# Varying an antibody against an Fe-S cluster protein

The target is an Fe-S cluster protein from the Parcubacteria group, possibly a single domain of it. The site spans helices, strands and loops, mixing hydrophobic and charged side chains. The binder is an antibody Fv.

Target: MDLYQQNILDYYRHPRCNQKITEANYSAEVSNPLCGDRIEIYLQTSGDKIKQAVWQGEGCVLSLAAADMLAEYLQNKSLTAIDTIDKDWIIKTLGVNPSPSRLKCALLPLEALKKSLANN

Starting design: VH: QVQLQQSGPRLVRPSQTLSLTCAISGDSLSSSGVYSSWIRQSPSRGLEWLGRTYYNNSWRNEYAVSVKSRITVNPDTSRNQFTLQLNSVTPEDTALYYCARGGPESPDIDLAYWGQGTLVTVSS VL: QSALTQPASVSGSPGQSITISCTGTSSDPLLLLLLTWYQQHPDKAPKVLLYYVSKRPSGVSSRFSGSKSGNTASLTISGLQAEDQADYHCSSELSRKKYVFGGGTKLTVL

A model of the two together, with the target as the first chain:
Amino acid sequence: MDLYQQNILDYYRHPRCNQKITEANYSAEVSNPLCGDRIEIYLQTSGDKIKQAVWQGEGCVLSLAAADMLAEYLQNKSLTAIDTIDKDWIIKTLGVNPSPSRLKCALLPLEALKKSLANN
Amino acid sequence: QVQLQQSGPRLVRPSQTLSLTCAISGDSLSSSGVYSSWIRQSPSRGLEWLGRTYYNNSWRNEYAVSVKSRITVNPDTSRNQFTLQLNSVTPEDTALYYCARGGPESPDIDLAYWGQGTLVTVSS
Amino acid sequence: QSALTQPASVSGSPGQSITISCTGTSSDPLLLLLLTWYQQHPDKAPKVLLYYVSKRPSGVSSRFSGSKSGNTASLTISGLQAEDQADYHCSSELSRKKYVFGGGTKLTVL
């Protein structure tokens, strides 16, 4: 098992940002009906700064690992940092080249993040 | 050493609820991130994972899709045990039921410790 | 049908090496990342032999080794002994609600 796969498993099994917060400035839930995955993203902000980014949900290894890596990255970032996060960012951060069906699972957290900003 | 002791009835009638208990010694049920799981085994279906409970900032449950409408797995921290409830059973639920759990020394092994098994027959 | 396919039976003589396969139905290279092997003797609960494809828990003999190629994982038992006669299962967690077992393989030591 290579270092990228070990890293994905670490985030999947020992998430840093998998929790609920009661006060969020931005939030959204998205799901993938094909696999039943569901991701909720919550951002608590002060001005333009993300003070806390957390997630909840159910899903496959890639979906949940990507959610946690994304939330960890966003801690203490400006909201404008979200504009630089795209499909390629997720793939590079995971360090793997998933199948088309796995890629949709891996992108679910990004979809939730973008939706959370659109909802405000 | 972690040990799992199962208890519960061995005969259940169709349409009733199957209830089994798994008592843990040598570890705390509420150890963070440690799964407490139920698995069953039958000649026709082999081993089937049914579901689990665990603590991660709150108690969480995850159930196999095939049984999610009928299953509940409940932690009981005061007795350091967890239960399986499977509602509306049919003869197809006849199986050898196991509880299984991760361990403090092997956090990456989800089914490291197994109970002794309970053969449950669903028959009128 | 299980998402993991194993041969129904394999056999070998004492001292030989044998291999038991576990094949996923998907070509996704991450499908078997959480693959676990179990040994089950008659009337006993399964016991973990390997996890994460090839990692051995403390107390498991080095005669047991694991590998993966594509969507097929392999358990190899070297120096086969009579006590190795048992059922062998593979499993993988595909998602938090989808933990699957292979159909099992009966190993007969001749």
């Amino acid at each position: 098992m290579d270092l990228y796969q070990q890293n994905i498993l670490d985030y999947y099994r020992h998430p840093r940002c998998n929790q609920k917060i009661t006060e969020a400035n931005y939030s959204a839930e998205v799901s993938n009906p094909l696999c039943g995955d569901r991701i909720e993203i919550y951002l608590q902000t002060s001005g333009d700064k993300i003070k806390q980014a957390v997630w909840q949900g159910e899903g496959c290894v890639l979906s949940l690992a990507a959610a946690d890596m994304l939330a960890e990255y966003l801690q203490n970032k400006s909201l404008t940092a979200i504009d630089t996060i795209d499909k390629d960012w997720i793939i590079k951060t995971l360090g793997v080249n998933p199948s088309p069906s796995r890629l949709k699972c891996a992108l679910l957290p990004l979809e939730a993040l973008k939706k959370s900003l659109a909802n405000n | 050493q972690v040990q799992l002791q199962q208890s519960g009835p061995r005969l259940v009638r169709p349409s009733q609820t199957l209830s089994l208990t798994c008592a843990i010694s040598g570890d705390s049920l509420s150890s963070s991130g440690v799964y407490s799981s139920w698995i069953r085994q039958s000649p026709s279906r082999g081993l089937e994972w049914l579901g689990r409970t665990y603590y991660n900032n709150s108690w969480r449950n995850e159930y196999a899709v095939s049984v999610k409408s009928r299953i509940t797995v409940n932690p009981d921290t005061s007795r350091n045990q967890f239960t399986l409830q499977l509602n509306s059973v049919t003869p197809e639920d006849t199986a050898l039921y196991y509880c299984a759990r991760g361990g403090p020394e092997s956090p990456d092994i989800d089914l490291a410790y197994w109970g002794q098994g309970t053969l449950v027959t669903v028959s009128s | 049908q299980s998402a993991l396919t194993q041969p129904a039976s394999v056999s070998g003589s004492p001292g030989q090496s044998i291999t038991i396969s576990c094949t996923g139905t998907s070509s996704d290279p991450l499908l078997l990342l959480l693959l676990t092997w179990y040994q089950q003797h008659p009337d006993k609960a399964p016991k973990v032999l390997l996890y994460y494809v090839s990692k051995r828990p403390s107390g498991v003999s080095s005669r047991f080794s694991g590998s993966k190629s594509g969507n097929t994982a392999s358990l190899t038992i070297s120096g086969l002994q009579a006590e190795d006669q048992a059922d062998y299962h593979c499993s993988s967690e595909l998602s938090r609600k989808k933990y699957v077992f292979g159909g099992g393989t009966k190993l007969t030591v001749l």

All structures and effects on binding here are computed predictions, presumably reasonable but not measured. Binder residues carry H: (heavy chain) or L: (light chain), target residues have no prefix, and numbering is sequential along each chain. Each round modifies the current lead, the best design so far.

## Round 1

How does the variant with L:E93M and L:S95R compare with the starting design in predicted affinity?

It falls far short. In the starting CDR-L3, L:Glu93 hydrogen-bonds to Tyr12 and lies against it, while L:Ser95 rests on Cys60. The variant cannot be placed reliably. Losing the glutamate's hydrogen bond is a plausible cause, but so is the bulky new arginine.

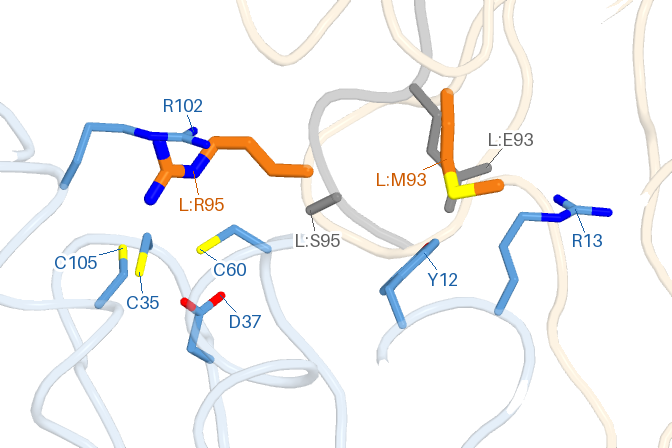
L:S95R and L:E93M near Tyr12, Cys60 and Arg102, with old side chains gray, new ones orange and target residues blue. In every panel, a dashed line is a polar contact in that particular model; the description keeps to bonds found in a majority of the models.

## Round 2

Good or bad for binding: L:L30T with L:E93K?

Very bad, the prediction says. L:Leu30 in CDR-L1 makes a hydrophobic contact with Leu62, which the smaller, polar threonine may suit less well. Lysine meanwhile reverses the charge beside Tyr12. No dependable pose emerges, and either substitution could be responsible.

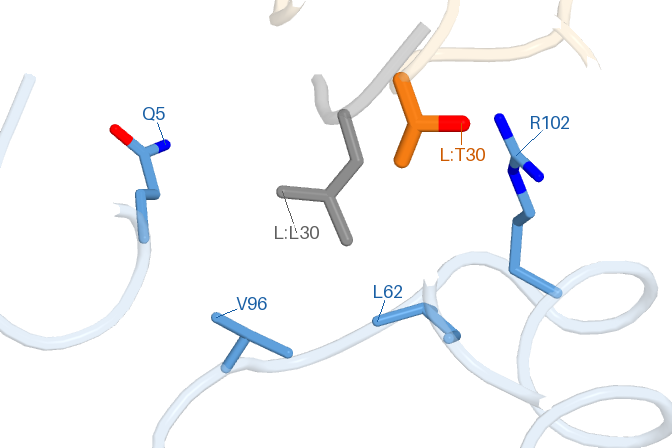
L:L30T laid onto the earlier pose, with Gln5, Leu62, Val96 and Arg102.

## Round 3

Could H:N56Y with L:D28L cost the binder some of its grip?

Yes, the modelled grip loosens. H:Asn56 only grazes Pro15 and Asn18, whereas L:Asp28 forms a salt bridge with Arg102 that leucine cannot make. That loss may explain the result, though the variant's placement is uncertain.

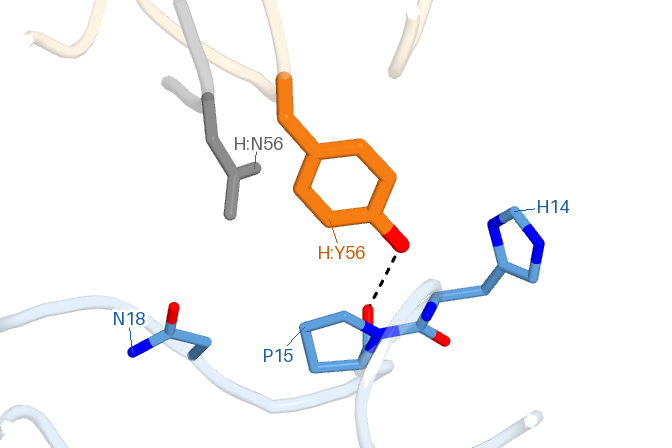
H:N56Y beside His14, Pro15 and Asn18.

## Round 4

Would H:D110E, L:E93N and L:L94F disrupt binding?

Yes, predicted binding is badly disrupted, and the starting design remains the current lead. There, H:Asp110 pairs with Arg13, L:Glu93 bonds to Tyr12, and L:Leu94 skims Cys60, Val61 and Arg102. The new contacts cannot be trusted. All three variants that replace L:Glu93 fare far worse, which implicates that position without isolating it.

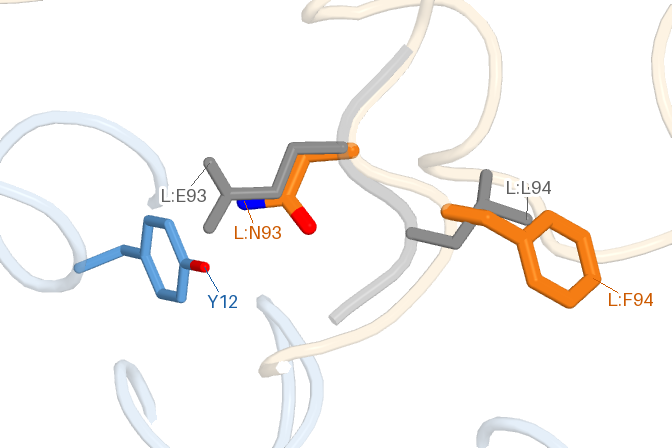
L:E93N and L:L94F laid onto the earlier pose, beside Tyr12.

## Round 5

How do H:Y35K, H:N57Y and H:S58Y rate: helpful, harmful or neutral?

Very helpful to predicted binding, and this variant becomes the current lead. In CDR-H2, H:Asn57 only brushes the target and H:Ser58 has no lasting contact. The tyrosines reach further: H:Tyr57 hydrogen-bonds to the Arg16 backbone and leans on Gln19, while H:Tyr58 lies against Lys20 and bonds to Gln56. L:Leu34 also gains contact with Arg13.

H:Lys35 replaces an unengaged tyrosine and puts a positive charge near Arg13, which looks unfavorable. Each substitution's share of the gain is unknown.

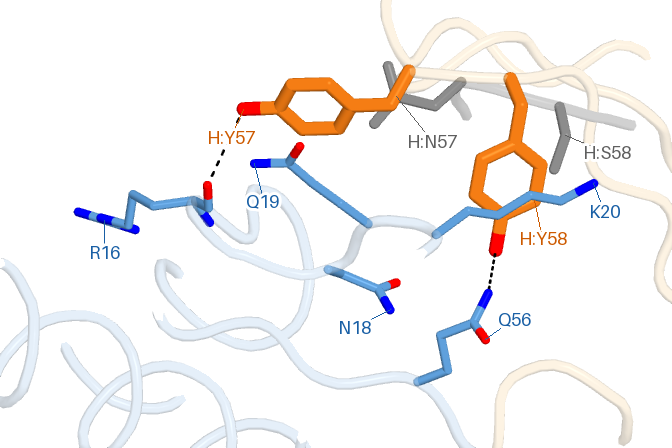
H:N57Y and H:S58Y with Arg16, Gln19, Lys20 and Gln56.

## Round 6

Does the antibody bind better with H:Y58D and L:L94I?

No, it is expected to bind about the same, so the current lead stays. Aspartate gives up the tyrosine's contacts with Lys20 and Gln56. L:Ile94 edges up to Cys60 and Val61, and L:Tyr52 picks up Leu9. Either H:Tyr58 contributes little or these gains offset its loss.

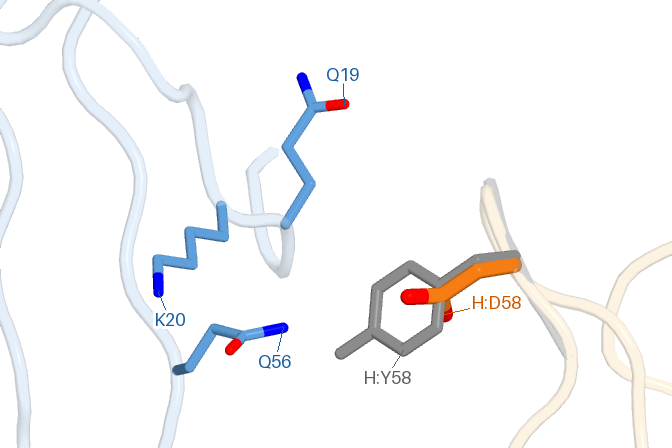
H:Y58D near Gln19, Lys20 and Gln56.

## Round 7

How does H:D108Y compare with the current lead in computed affinity?

It matches closely and is not kept. H:Asp108 in CDR-H3 has a salt bridge to Arg13 and a hydrogen bond to His14, while tyrosine merely grazes Arg13. Elsewhere, L:Tyr52 gains Leu9 and L:Leu34 loses Arg13. The aspartate's bonds appear dispensable, perhaps because H:Asp110 also pairs with Arg13.

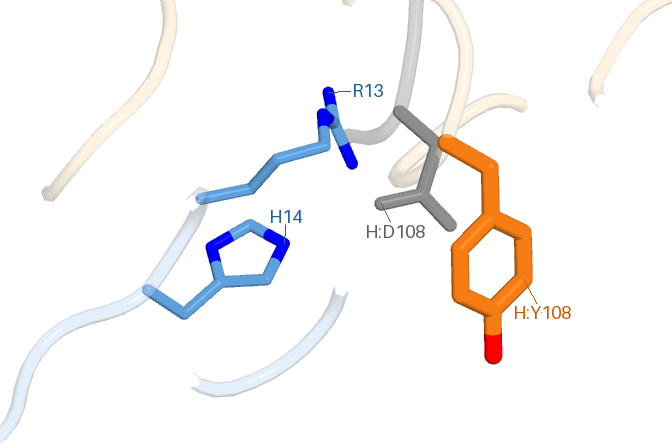
H:D108Y beside Arg13 and His14.

## Round 8

Good or bad for binding: H:N56Y alone?

Good, by prediction, and it joins the current lead. Where asparagine hardly reaches the target, the tyrosine sits against His14 and Pro15 and hydrogen-bonds to the Pro15 backbone. Aromatic rings often nestle well against histidine and proline. This points to L:D28L as the problem in round 3, although the background differs.

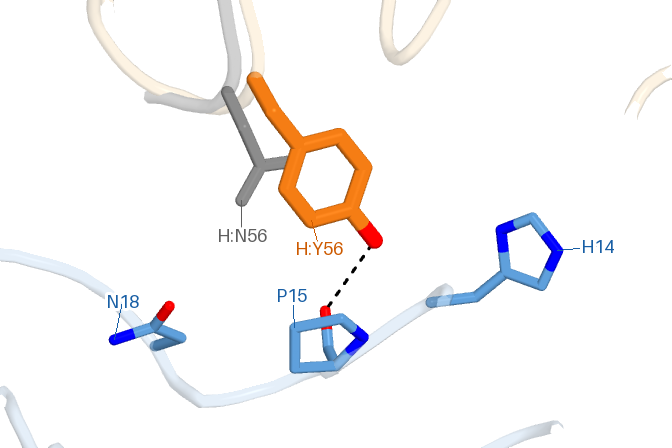
H:N56Y with His14, Pro15 and Asn18.

## Round 9

Could L:L30G with L:Y52W weaken the binder's grip?

No, the predicted grip stays about as before, and neither is kept. Glycine gives up the contact with Leu62. In CDR-L2, tryptophan retains the tyrosine's packing against Met1 and Arg13 and adds Leu9, but lacks its hydrogen bond to Arg13. The effects may be small or may cancel.

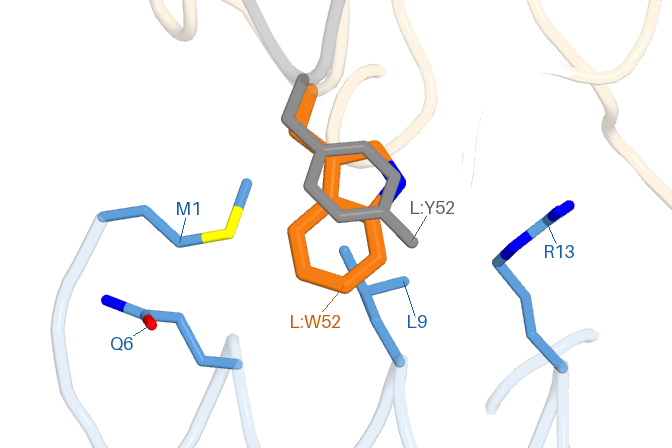
L:Y52W among Met1, Gln6, Leu9 and Arg13.

## Round 10

Would H:D110G with L:L34Y disrupt binding?

Yes, modelled binding suffers severely. Glycine removes a salt bridge to Arg13, and L:Tyr34 meets Arg13 instead of the leucine's partners, Leu9 and Tyr12. H:Pro107 also loses its backbone hydrogen bond to Arg13, and L:Leu33 leaves Gln5. The hold on this helix seems to slip, though the blame cannot be divided.

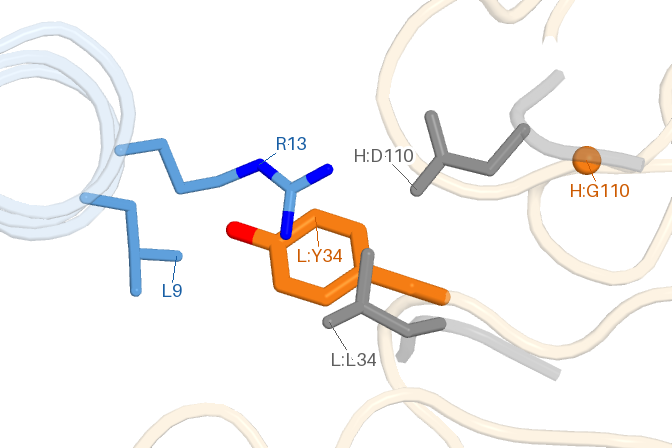
L:L34Y and H:D110G near Leu9 and Arg13, with the old binder laid onto the new pose.

## Round 11

Does H:K35Y with L:L30V help, hurt or make no difference?

It hurts predicted binding. Restoring tyrosine removes the like charge near Arg13 but provides no stable contact, and valine still touches Leu62. Elsewhere, H:Tyr57 loses its bond to the Arg16 backbone, while L:Arg96 gains one to the Tyr12 backbone. Since round 9 tolerates glycine in place of L:Leu30, suspicion falls on H:Tyr35, which may unsettle CDR-H2.

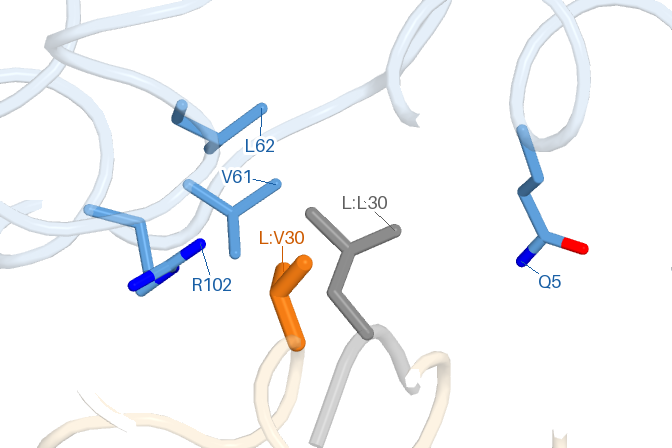
L:L30V with Gln5, Val61, Leu62 and Arg102.

## Round 12

Does the antibody bind better with H:Y56W and L:L31D?

Yes, it is predicted to, and both enter the current lead. Tryptophan preserves the packing against His14 and Pro15 and the backbone hydrogen bond. L:Asp31 turns an idle position into a salt bridge with Arg102. L:Asp28 gains a hydrogen bond to Ser99, L:Leu30 reaches Val96, and L:Arg96 settles against Tyr12. The new charge pair is an appealing explanation, but the larger ring may contribute.

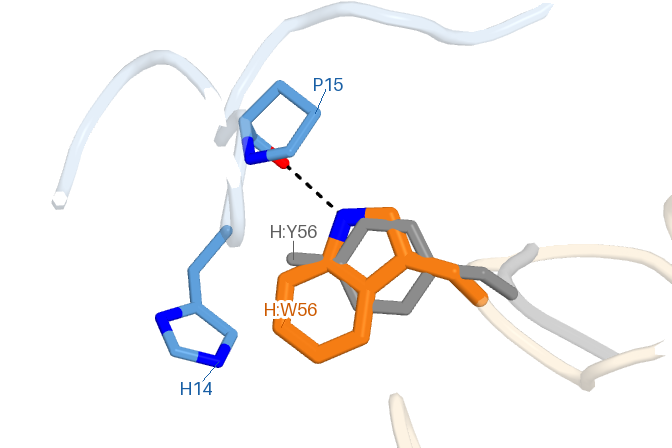
H:Y56W beside His14 and Pro15.

## Round 13

How does the expected affinity with H:K35Q, H:Y57L and L:K55H compare with the current lead's?

It is a close match, and the lead stands. Glutamine removes the like charge near Arg13, so a positive charge seems unnecessary there. H:Leu57 rests on Asn18 and Gln19 without the tyrosine's bond to Arg16. L:His55 trades a faint touch on Gln6 for one on Met1.

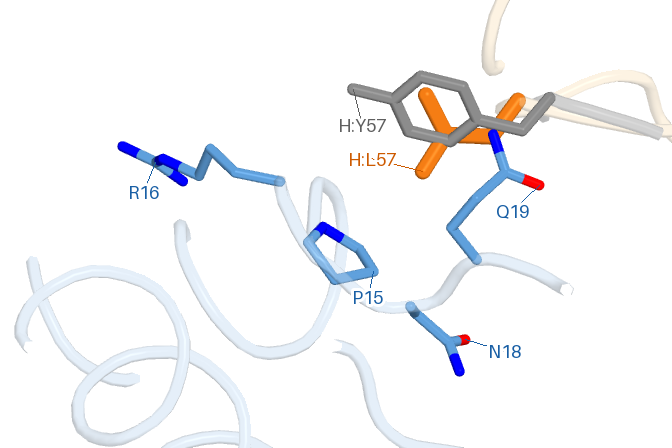
H:Y57L with Pro15, Arg16, Asn18 and Gln19.

## Round 14

Good or bad for binding: L:L34F?

Bad, as modelled. Phenylalanine keeps Leu9 and Tyr12 and adds Arg13, but other contacts go: L:Leu30 with Val96, L:Tyr52's packing against Arg13, and L:Arg96's bond to the Gly57 backbone. The ring is probably too bulky here, which also fits the tyrosine in round 10.

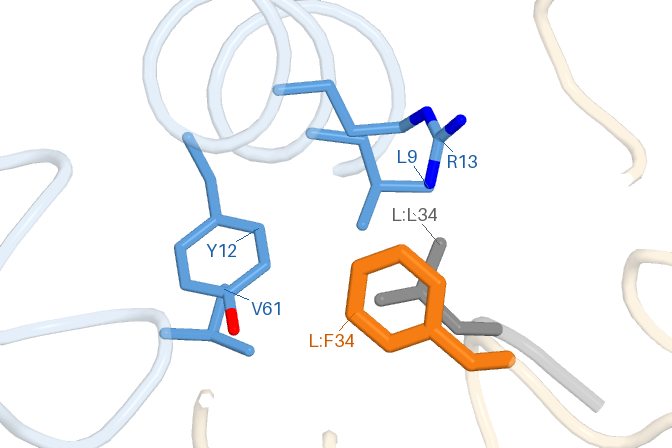
L:L34F among Leu9, Tyr12, Arg13 and Val61.

## Round 15

Could H:W56N, H:I109V and L:D31S cost the binder some grip?

Yes, the computed grip loosens. Asparagine only skims Pro15, and serine cannot keep the salt bridge to Arg102. H:Val109, like the isoleucine, scarcely meets Arg13. L:Arg96 also loses its packing against Tyr12 and its bond to Gly57. The missing ring and charge are the likely causes.

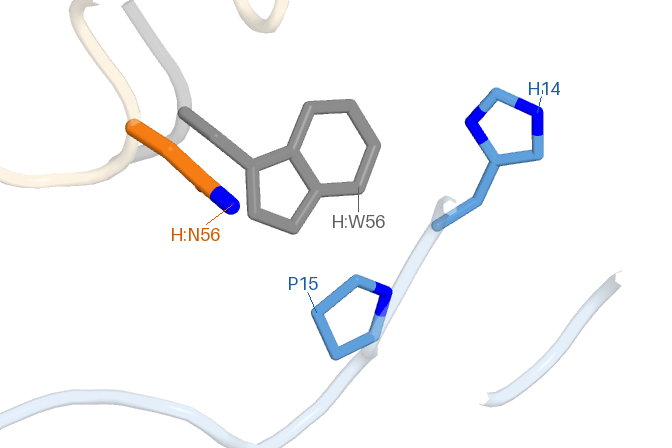
H:W56N beside His14 and Pro15.

## Which design comes out best?

The round 12 design does, with predicted binding far better than the start and a confidently modelled interface. It carries H:Y35K, H:N56W, H:N57Y, H:S58Y and L:L31D.

Final design: VH: QVQLQQSGPRLVRPSQTLSLTCAISGDSLSSSGVKSSWIRQSPSRGLEWLGRTYYWYYWRNEYAVSVKSRITVNPDTSRNQFTLQLNSVTPEDTALYYCARGGPESPDIDLAYWGQGTLVTVSS VL: QSALTQPASVSGSPGQSITISCTGTSSDPLDLLLLTWYQQHPDKAPKVLLYYVSKRPSGVSSRFSGSKSGNTASLTISGLQAEDQADYHCSSELSRKKYVFGGGTKLTVL

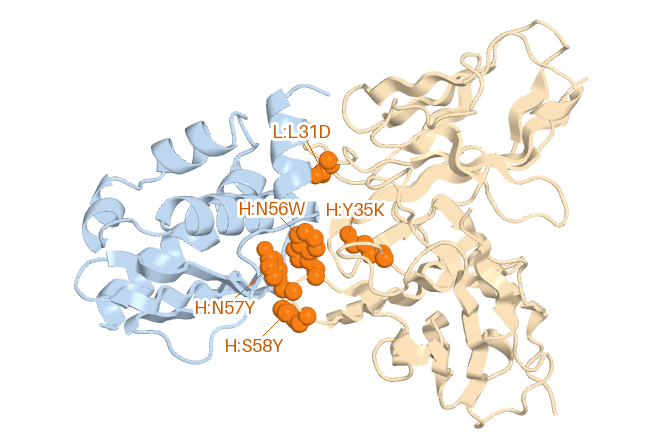
The final complex, with the target pale blue, the binder pale orange and side chains that differ from the start as orange spheres.

## What does this target want from a binder?

The predictions favor an aromatic ring at H:56 against His14 and Pro15, and leucine rather than a ring at L:34 against Leu9 and Tyr12. Single substitutions support both.

Combined substitutions suggest acidic side chains at L:28 and L:31 for Arg102, aspartate at H:110 for Arg13, and glutamate at L:93 for Tyr12. They also favor tyrosine or leucine at H:57 to reach Gln19, and lysine or glutamine over tyrosine at H:35. H:58 and H:108 appear more forgiving.

Avoid removing the acids that face Tyr12 and Arg102, losing H:Asp110, or crowding the helix at L:34, where an added contact comes with losses elsewhere.